# Refining a nanobody against a Complex 1 LYR domain protein

The starting design is a nanobody modelled against a Complex 1 LYR protein domain-containing protein from saccharomyceta.

Target sequence: MARLSGLQREVLKLYRQCVRTVKTKPPSAQEHWRKFIRGEFKRYQHLTKKDFGAIEHLIRVGHRRFEMLSDPQIKDING

Starting nanobody: EVQLVESGGGVVQPGGSLRLSCVASRILPSNSIMAWYRQTPGNQRDWLATIISESKLLYADSVKGRFTVSRDNAKNTVYLQMNSLRPEDTALYYCRDFDYGYWGQGTLVTVSS

In silico complex, binder last:
């Protein structure tokens, strides 16, 4: 249980980082990014109990996808 | 582990076109996020295009309208169609996946008379 709550805390930390980073995007793009972020993190909601390996994988993917959101060259997620 | 292999680079005159391919060594999830970057010596890699899904494509302002990214999931391949090429497009072009974080080795594009 401590390991699962630690992973859930990491997911929340990543989510908060993403939400903060959206504020650096142009105002016209921010809701597009919020929608994208919510969709990405919705998958974590289904993997709360016996899925340590899957949660760890999604956290690694999430950090790499956060690199995309963090790139100032990428202004909007709506093409 | 996934290996990415770019191909299709070459020498082309200004105004010409090239189509780059990026083949992954195993099938990636259909929701994998793939991108193209390019790099000149001594500089950081510049982002060019990202394909998030079949209908969600992103482009840098410098290439918008000239470059098109696409994906053929059956062939496990991502493409970059480059039109109206300019000398400043000369670079080493890389593909990248955002699920595993791997980069290809690059394919060289030279635009010169």
């Amino acid at each position: 249980m401590a390991r699962l709550s630690g992973l859930q805390r990491e997911v929340l930390k990543l989510y908060r980082q993403c939400v903060r980073t959206v504020k650096t995007k142009p105002p016209s793009a921010q809701e597009h990014w919020r929608k994208f972020i919510r969709g990405e993190f919705k998958r974590y909601q289904h993997l709360t109990k016996k899925d340590f390996g899957a949660i760890e994988h999604l956290i690694r993917v999430g950090h790499r996808r956060f690199e995309m959101l963090s790139d100032p060259q990428i202004k909007d997620i709506n093409g | 582990e996934v290996q990415l292999v770019e191909s299709g680079g070459g020498v082309v005159q200004p105004g010409g076109s090239l189509r780059l391919s990026c083949v992954a060594s195993r099938i990636l999830p259909s929701n994998s996020i793939m991108a193209w970057y390019r790099q000149t010596p001594g500089n950081q890699r510049d982002w060019l295009a990202t394909i998030i899904s079949e209908s969600k494509l992103l482009y840098a302002d410098s290439v918008k309208g000239r470059f098109t990214v696409s994906r053929d999931n059956a062939k496990n391949t991502v493409y970059l169609q480059m039109n109206s090429l300019r000398p400043e497009d000369t670079a080493l072009y890389y593909c990248r996946d955002f699920d595993y974080g791997y980069w290809g080795q690059g394919t060289l594009v030279t635009v010169s008379s």

Numbering is sequential along each chain. The binder's CDR1 and CDR3 face a target helix: I33 packs against target R65 and M68, F98 against M68, and D99 forms a salt bridge with R65. CDR2 and the framework meet the target's C-terminal loop, where I52 and L58 lie against target I77, W47 rests on Q73 and I74, and D61 pairs with K75.

Every structure and effect described here comes from computation, not measurement. Each candidate is built from and compared with the template, the best design so far. All swaps are in the binder.

## 1. N31F, F98V and G101K

These swaps reduce predicted binding. In the template, N31 makes a backbone hydrogen bond to target R65, F98 covers target M68, and G101 grazes target R64. Lysine might repel that arginine, but the candidate has no reliable pose to show which swap matters.

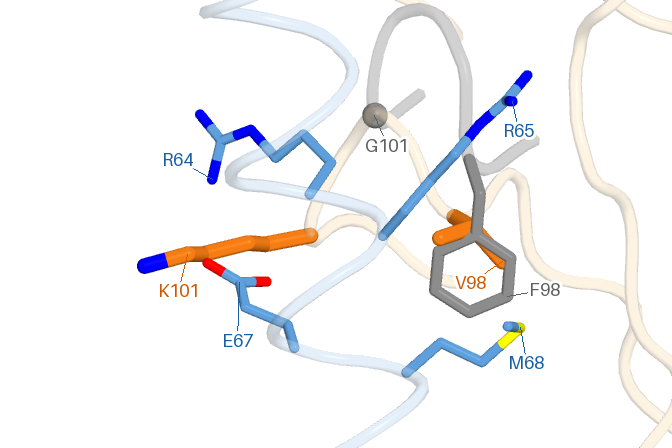
F98V and G101K near target R64, R65, E67 and M68, with old side chains gray, new ones orange and target residues blue. Dashes in these pictures mark polar contacts in a single prediction; a bond that most other predictions lack is treated as absent in the text.

## 2. L58F

With L58F, predicted binding is essentially unchanged. The larger CDR2 side chain keeps target I77 and reaches I74, while binder Y100 settles against target H57. The extra packing brings no clear benefit, and the template stays.

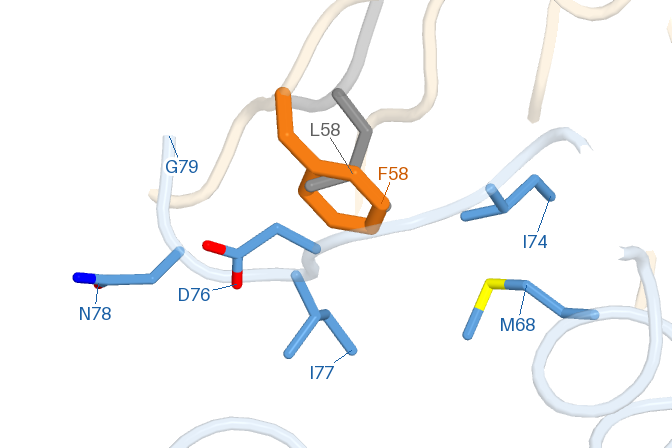
L58F beside target I74 and I77.

## 3. K56G, L58I and Y100S

Predicted binding is reduced by this trio. L58 packs on target I77 in the template, whereas K56 and Y100 only brush the target. Removing two large side chains may cost peripheral support, though the new placement is too uncertain to tell.

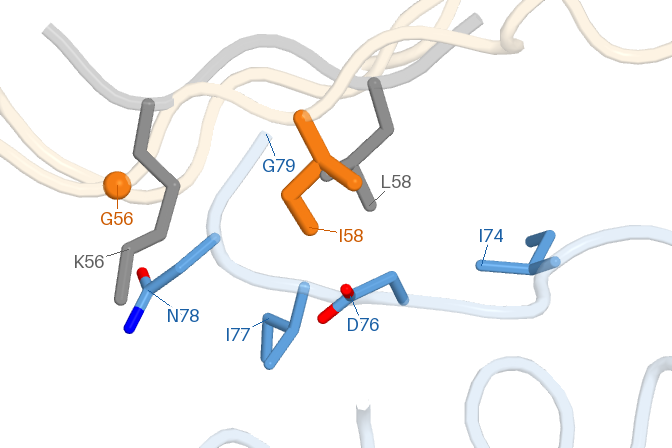
L58I and K56G near target I77 and N78.

## 4. N31D, F98Q and D99V

Together these swaps reduce predicted binding, and no dependable pose emerges. Glutamine puts a polar group where F98 covers target M68, and valine cannot reproduce D99's salt bridge with target R65. Either could contribute, as could N31D.

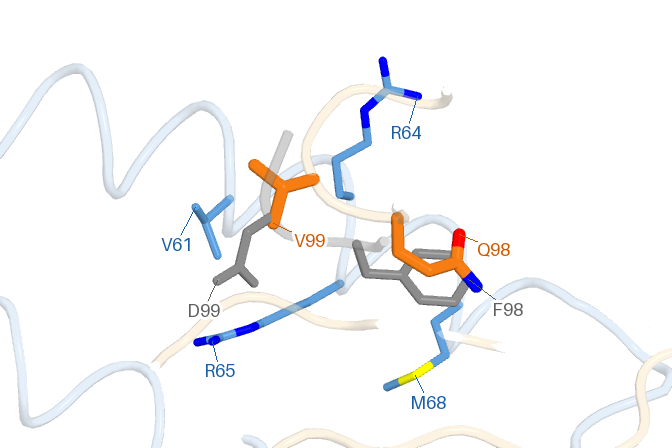
F98Q and D99V near target R65 and M68.

## 5. I33Q

I33Q alone reduces predicted binding and leaves the pose uncertain. This CDR1 isoleucine lies against target R65 and M68. Arginine has a hydrocarbon stem beneath its charged tip, so this patch probably suits a nonpolar partner better than an amide.

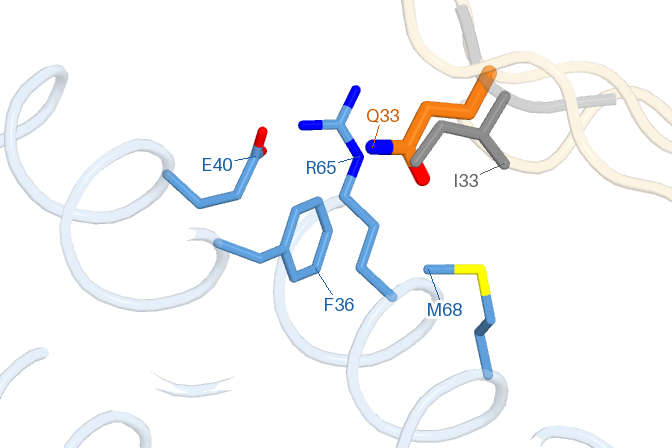
I33Q near target R65 and M68.

## 6. L58A, Y100F and G101S

This candidate leaves predicted binding about the same and is not kept. A58 gives up packing on target I77, while F100 packs on target H57 and binder L57 gains a backbone-to-backbone hydrogen bond with target N78. Gains and losses may cancel.

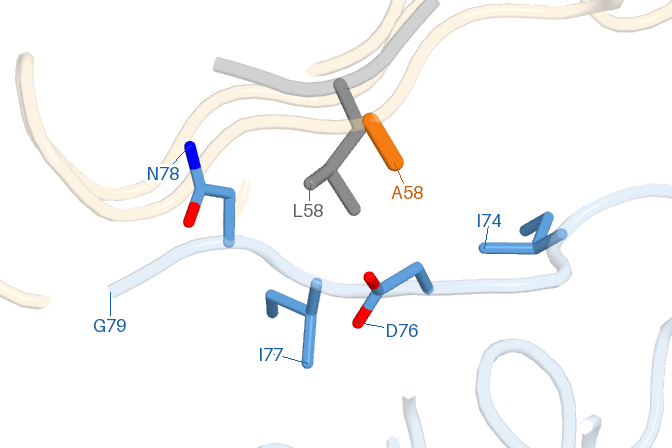
L58A near target I74, D76 and I77.

## 7. N31D, I33L and K56S

Predicted binding is reduced here, with no trustworthy pose. N31 and I33 both meet target R65 in the template, while K56 skirts the target loop. Leucine preserves isoleucine's hydrophobicity but moves its branch point, which could matter, although no swap is isolated.

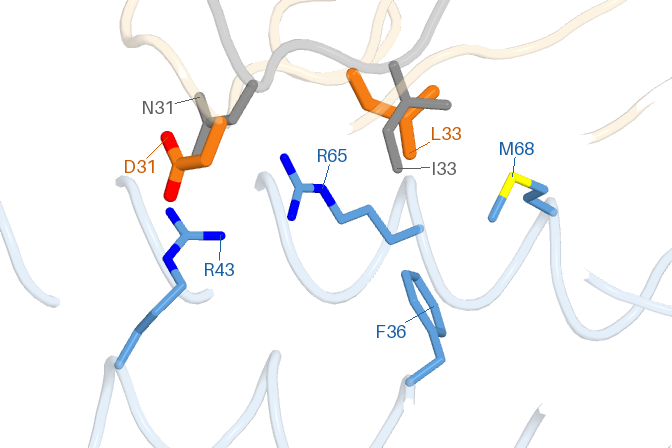
I33L and N31D near target R65 and M68.

## 8. L57Q, L58P and Y100I

These swaps leave predicted binding virtually unchanged, so the template remains. Proline still packs on target I77, Q57 and I100 make only glancing contacts, and framework Y37 gains a hydrogen bond to target D71. Position 58 appears to tolerate very different shapes.

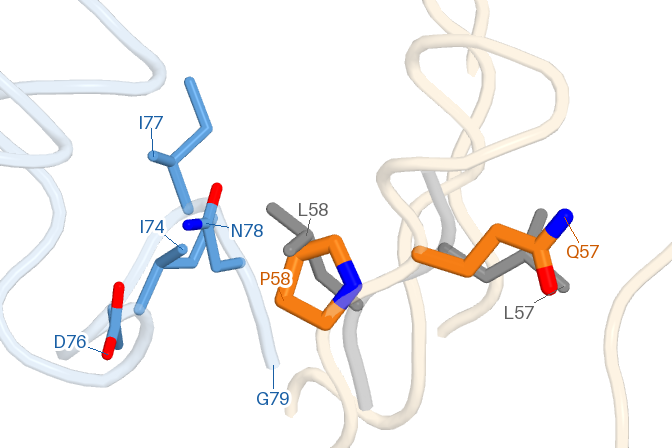
L58P and L57Q near target I77 and G79.

## 9. K56S, F98L and D99T

The combination reduces predicted binding and cannot be placed with confidence. Threonine lacks the charge that pairs D99 with target R65, and leucine reshapes the contact with target M68. The missing salt bridge is one plausible cause.

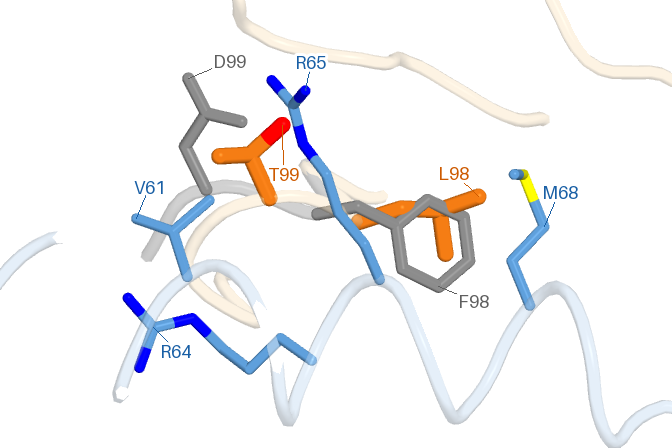
F98L and D99T, overlaid on the template's pose, near target R65 and M68.

## 10. F98I

F98I greatly improves predicted binding and gives a new template. Where phenylalanine packs on target M68, isoleucine engages both M68 and R65, suggesting that a compact, branched side chain fits this helix better than a flat ring.

Elsewhere, binder K56 gains a hydrogen bond to target N78, L58 packs on target I74, and Y100 on target H57. Binder R96 loses its salt bridge with target E67, which therefore seems dispensable.

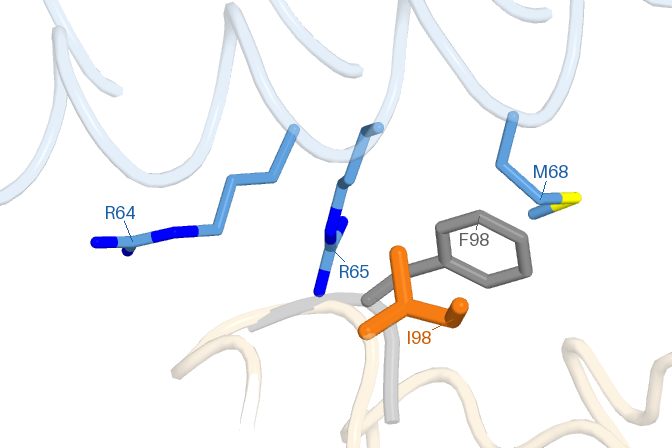
F98I beside target R64, R65 and M68.

## 11. Y59L

Predicted binding is reduced by Y59L, although neither residue steadily touches the target. Nearby, binder K56 trades its hydrogen bond to target N78 for packing on I77, and L58 loses target I74. The tyrosine may support CDR2 indirectly.

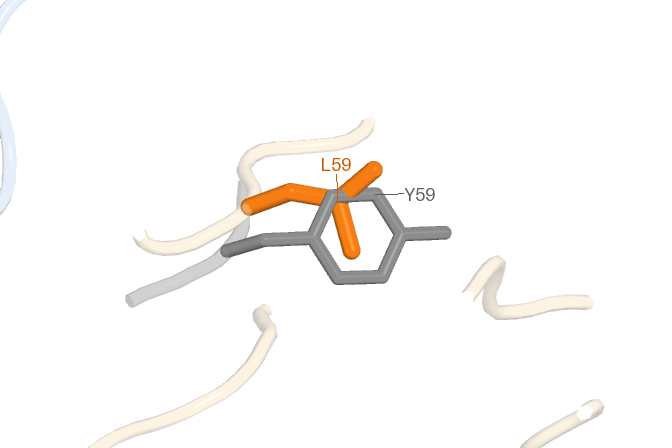
Y59L, with no target residue close enough to be drawn.

## 12. S32H, I33V and K56R

These swaps improve predicted binding, and all are carried forward. V33 retains packing on target R65, which position 32 still only brushes. R56 keeps the hydrogen bond to target N78, adds one to the I77 backbone, and packs on F36 and I77. Arginine's broad, hydrogen-donating tip suits such a mixed site, though its share of the gain is not isolated.

Binder D46 also gains a hydrogen bond to target Q73 and I98 reaches target R64, while I52 and L58 lose packing on target I77 and I74, respectively.

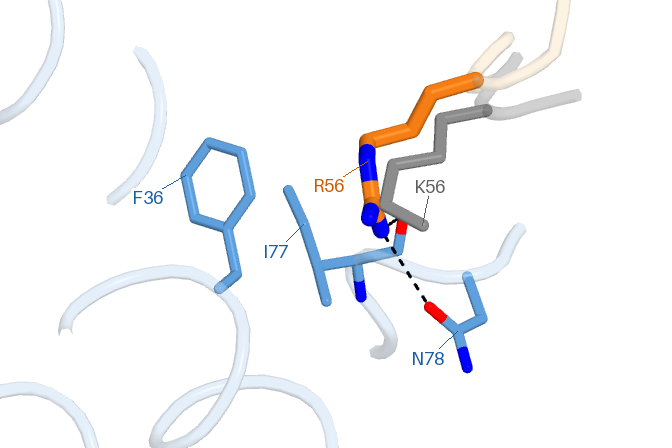
K56R beside target F36, I77 and N78.

## 13. R56S, L57I and I98F

Predicted binding is sharply reduced, and the pose becomes unreliable. Serine is too short to span R56's contacts, and position 98 reverts to the ring that fared less well earlier. Both probably matter more than L57, which scarcely meets target G79.

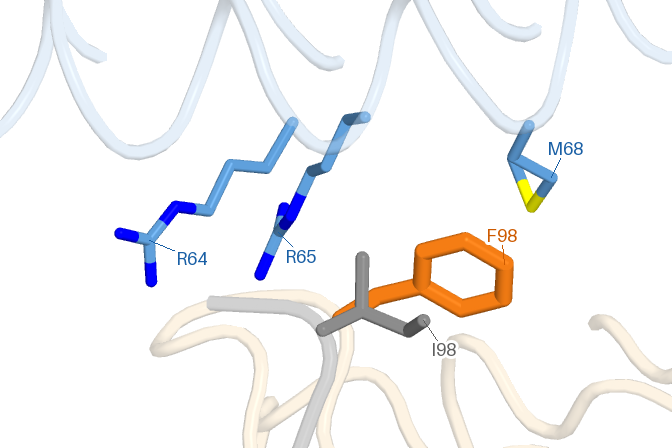
I98F near target R64, R65 and M68.

## 14. D99R, Y100L and G101L

This CDR3 set greatly reduces predicted binding, leaving no credible pose. Template D99 packs on target V61, makes a backbone hydrogen bond to R64 and pairs with R65. Reversing its charge beside those arginines probably causes repulsion, though altering Y100's contact with target H57 or enlarging G101 may also contribute.

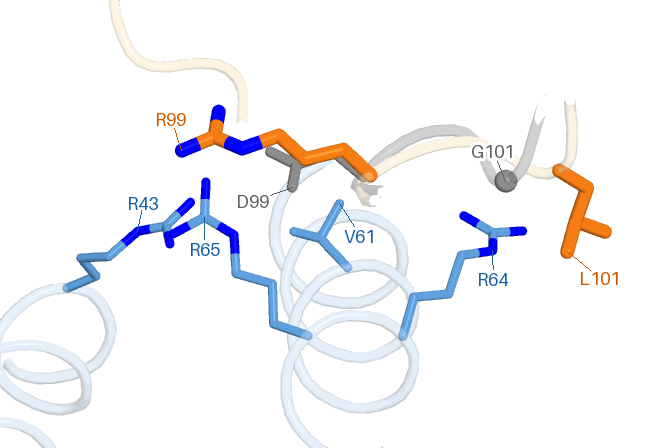
D99R and G101L, overlaid on the template's pose, near target V61, R64 and R65.

## 15. I52F, R56G and G101E

A large reduction in predicted binding follows these swaps. F52 gains packing on target F36, M68 and L69, and E101 forms a salt bridge with target R64. However, glycine forfeits R56's packing and hydrogen bonds, and binder D46 loses its bond to target Q73. The losses apparently outweigh the new contacts.

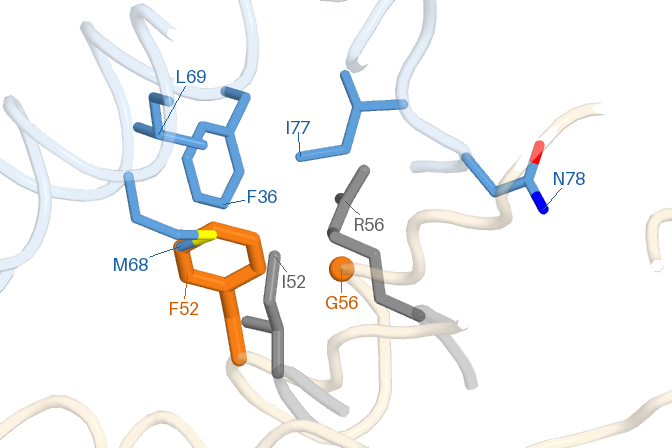
I52F and R56G near target F36, M68, L69, I77 and N78.

## 16. I52W

I52W leaves predicted binding effectively unchanged and is not adopted. Isoleucine only grazes target F36, L69 and I77, whereas tryptophan packs on F36, E40, R65, M68 and L69. The ring is accommodated, but broader contact alone brings no clear advantage.

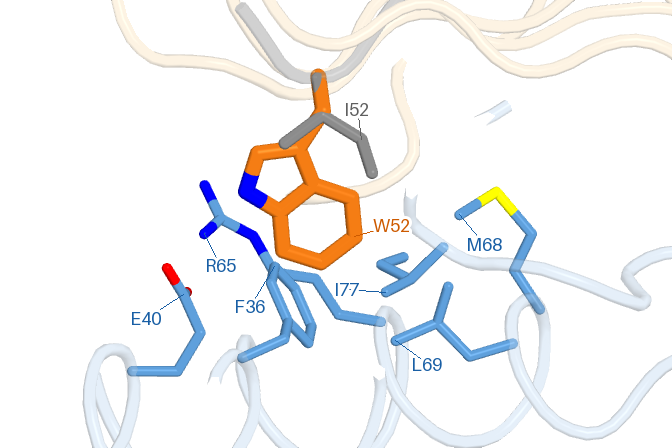
I52W among target F36, E40, R65, M68, L69 and I77.

## 17. P29S, I52W and S55G

Predicted binding is improved by this combination, which becomes the template. W52 now packs on the hydrophobic cluster of target F36, L69 and I77. Since I52W alone is neutral, one or both companion swaps seem necessary. Neither steadily touches the target; added loop flexibility might help seat the ring, but the contacts do not establish this.

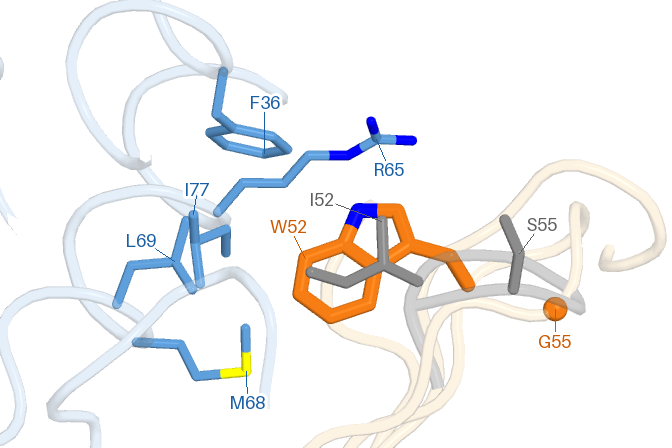
I52W and S55G near target F36, L69 and I77.

## What the predictions favor

Candidate 17 is the best overall, with a confidently modelled interface and far better predicted binding than the start. It carries P29S, S32H, I33V, I52W, S55G, K56R and F98I.

Final nanobody: EVQLVESGGGVVQPGGSLRLSCVASRILSSNHVMAWYRQTPGNQRDWLATIWSEGRLLYADSVKGRFTVSRDNAKNTVYLQMNSLRPEDTALYYCRDIDYGYWGQGTLVTVSS

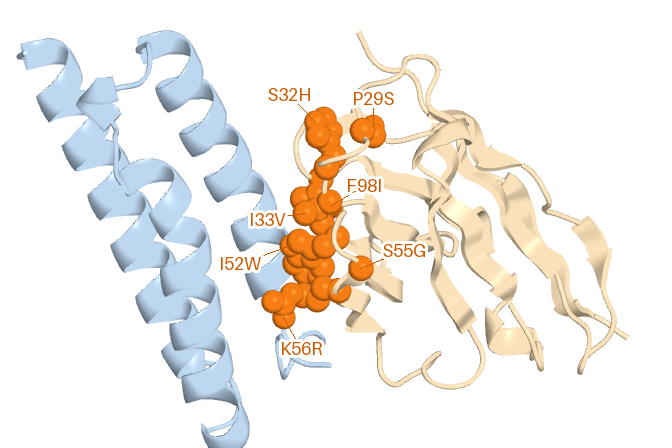
The final complex, with the target pale blue, the binder pale orange and side chains that differ from the start as orange spheres.

Against the target helix bearing R65 and M68, the predictions favor compact, branched hydrophobic residues: isoleucine at binder position 98, the clearest single gain, and valine or isoleucine at 33. Aspartate at 99 supplies the complementary charge.

Around target F36 and I77, they favor arginine at binder position 56 for both packing and hydrogen bonding, with tryptophan at 52 when accompanied by S29 and G55. Framework D46, W47 and D61 hold target Q73, I74 and K75, although their importance is untested. Binder positions 58 and 100 appear more tolerant.

The predictions argue against glutamine at 33, a return to phenylalanine at 98, and leucine in place of Y59. Shortening residue 56 or removing the negative charge at 99 also looks unfavorable, though both are seen only alongside other swaps.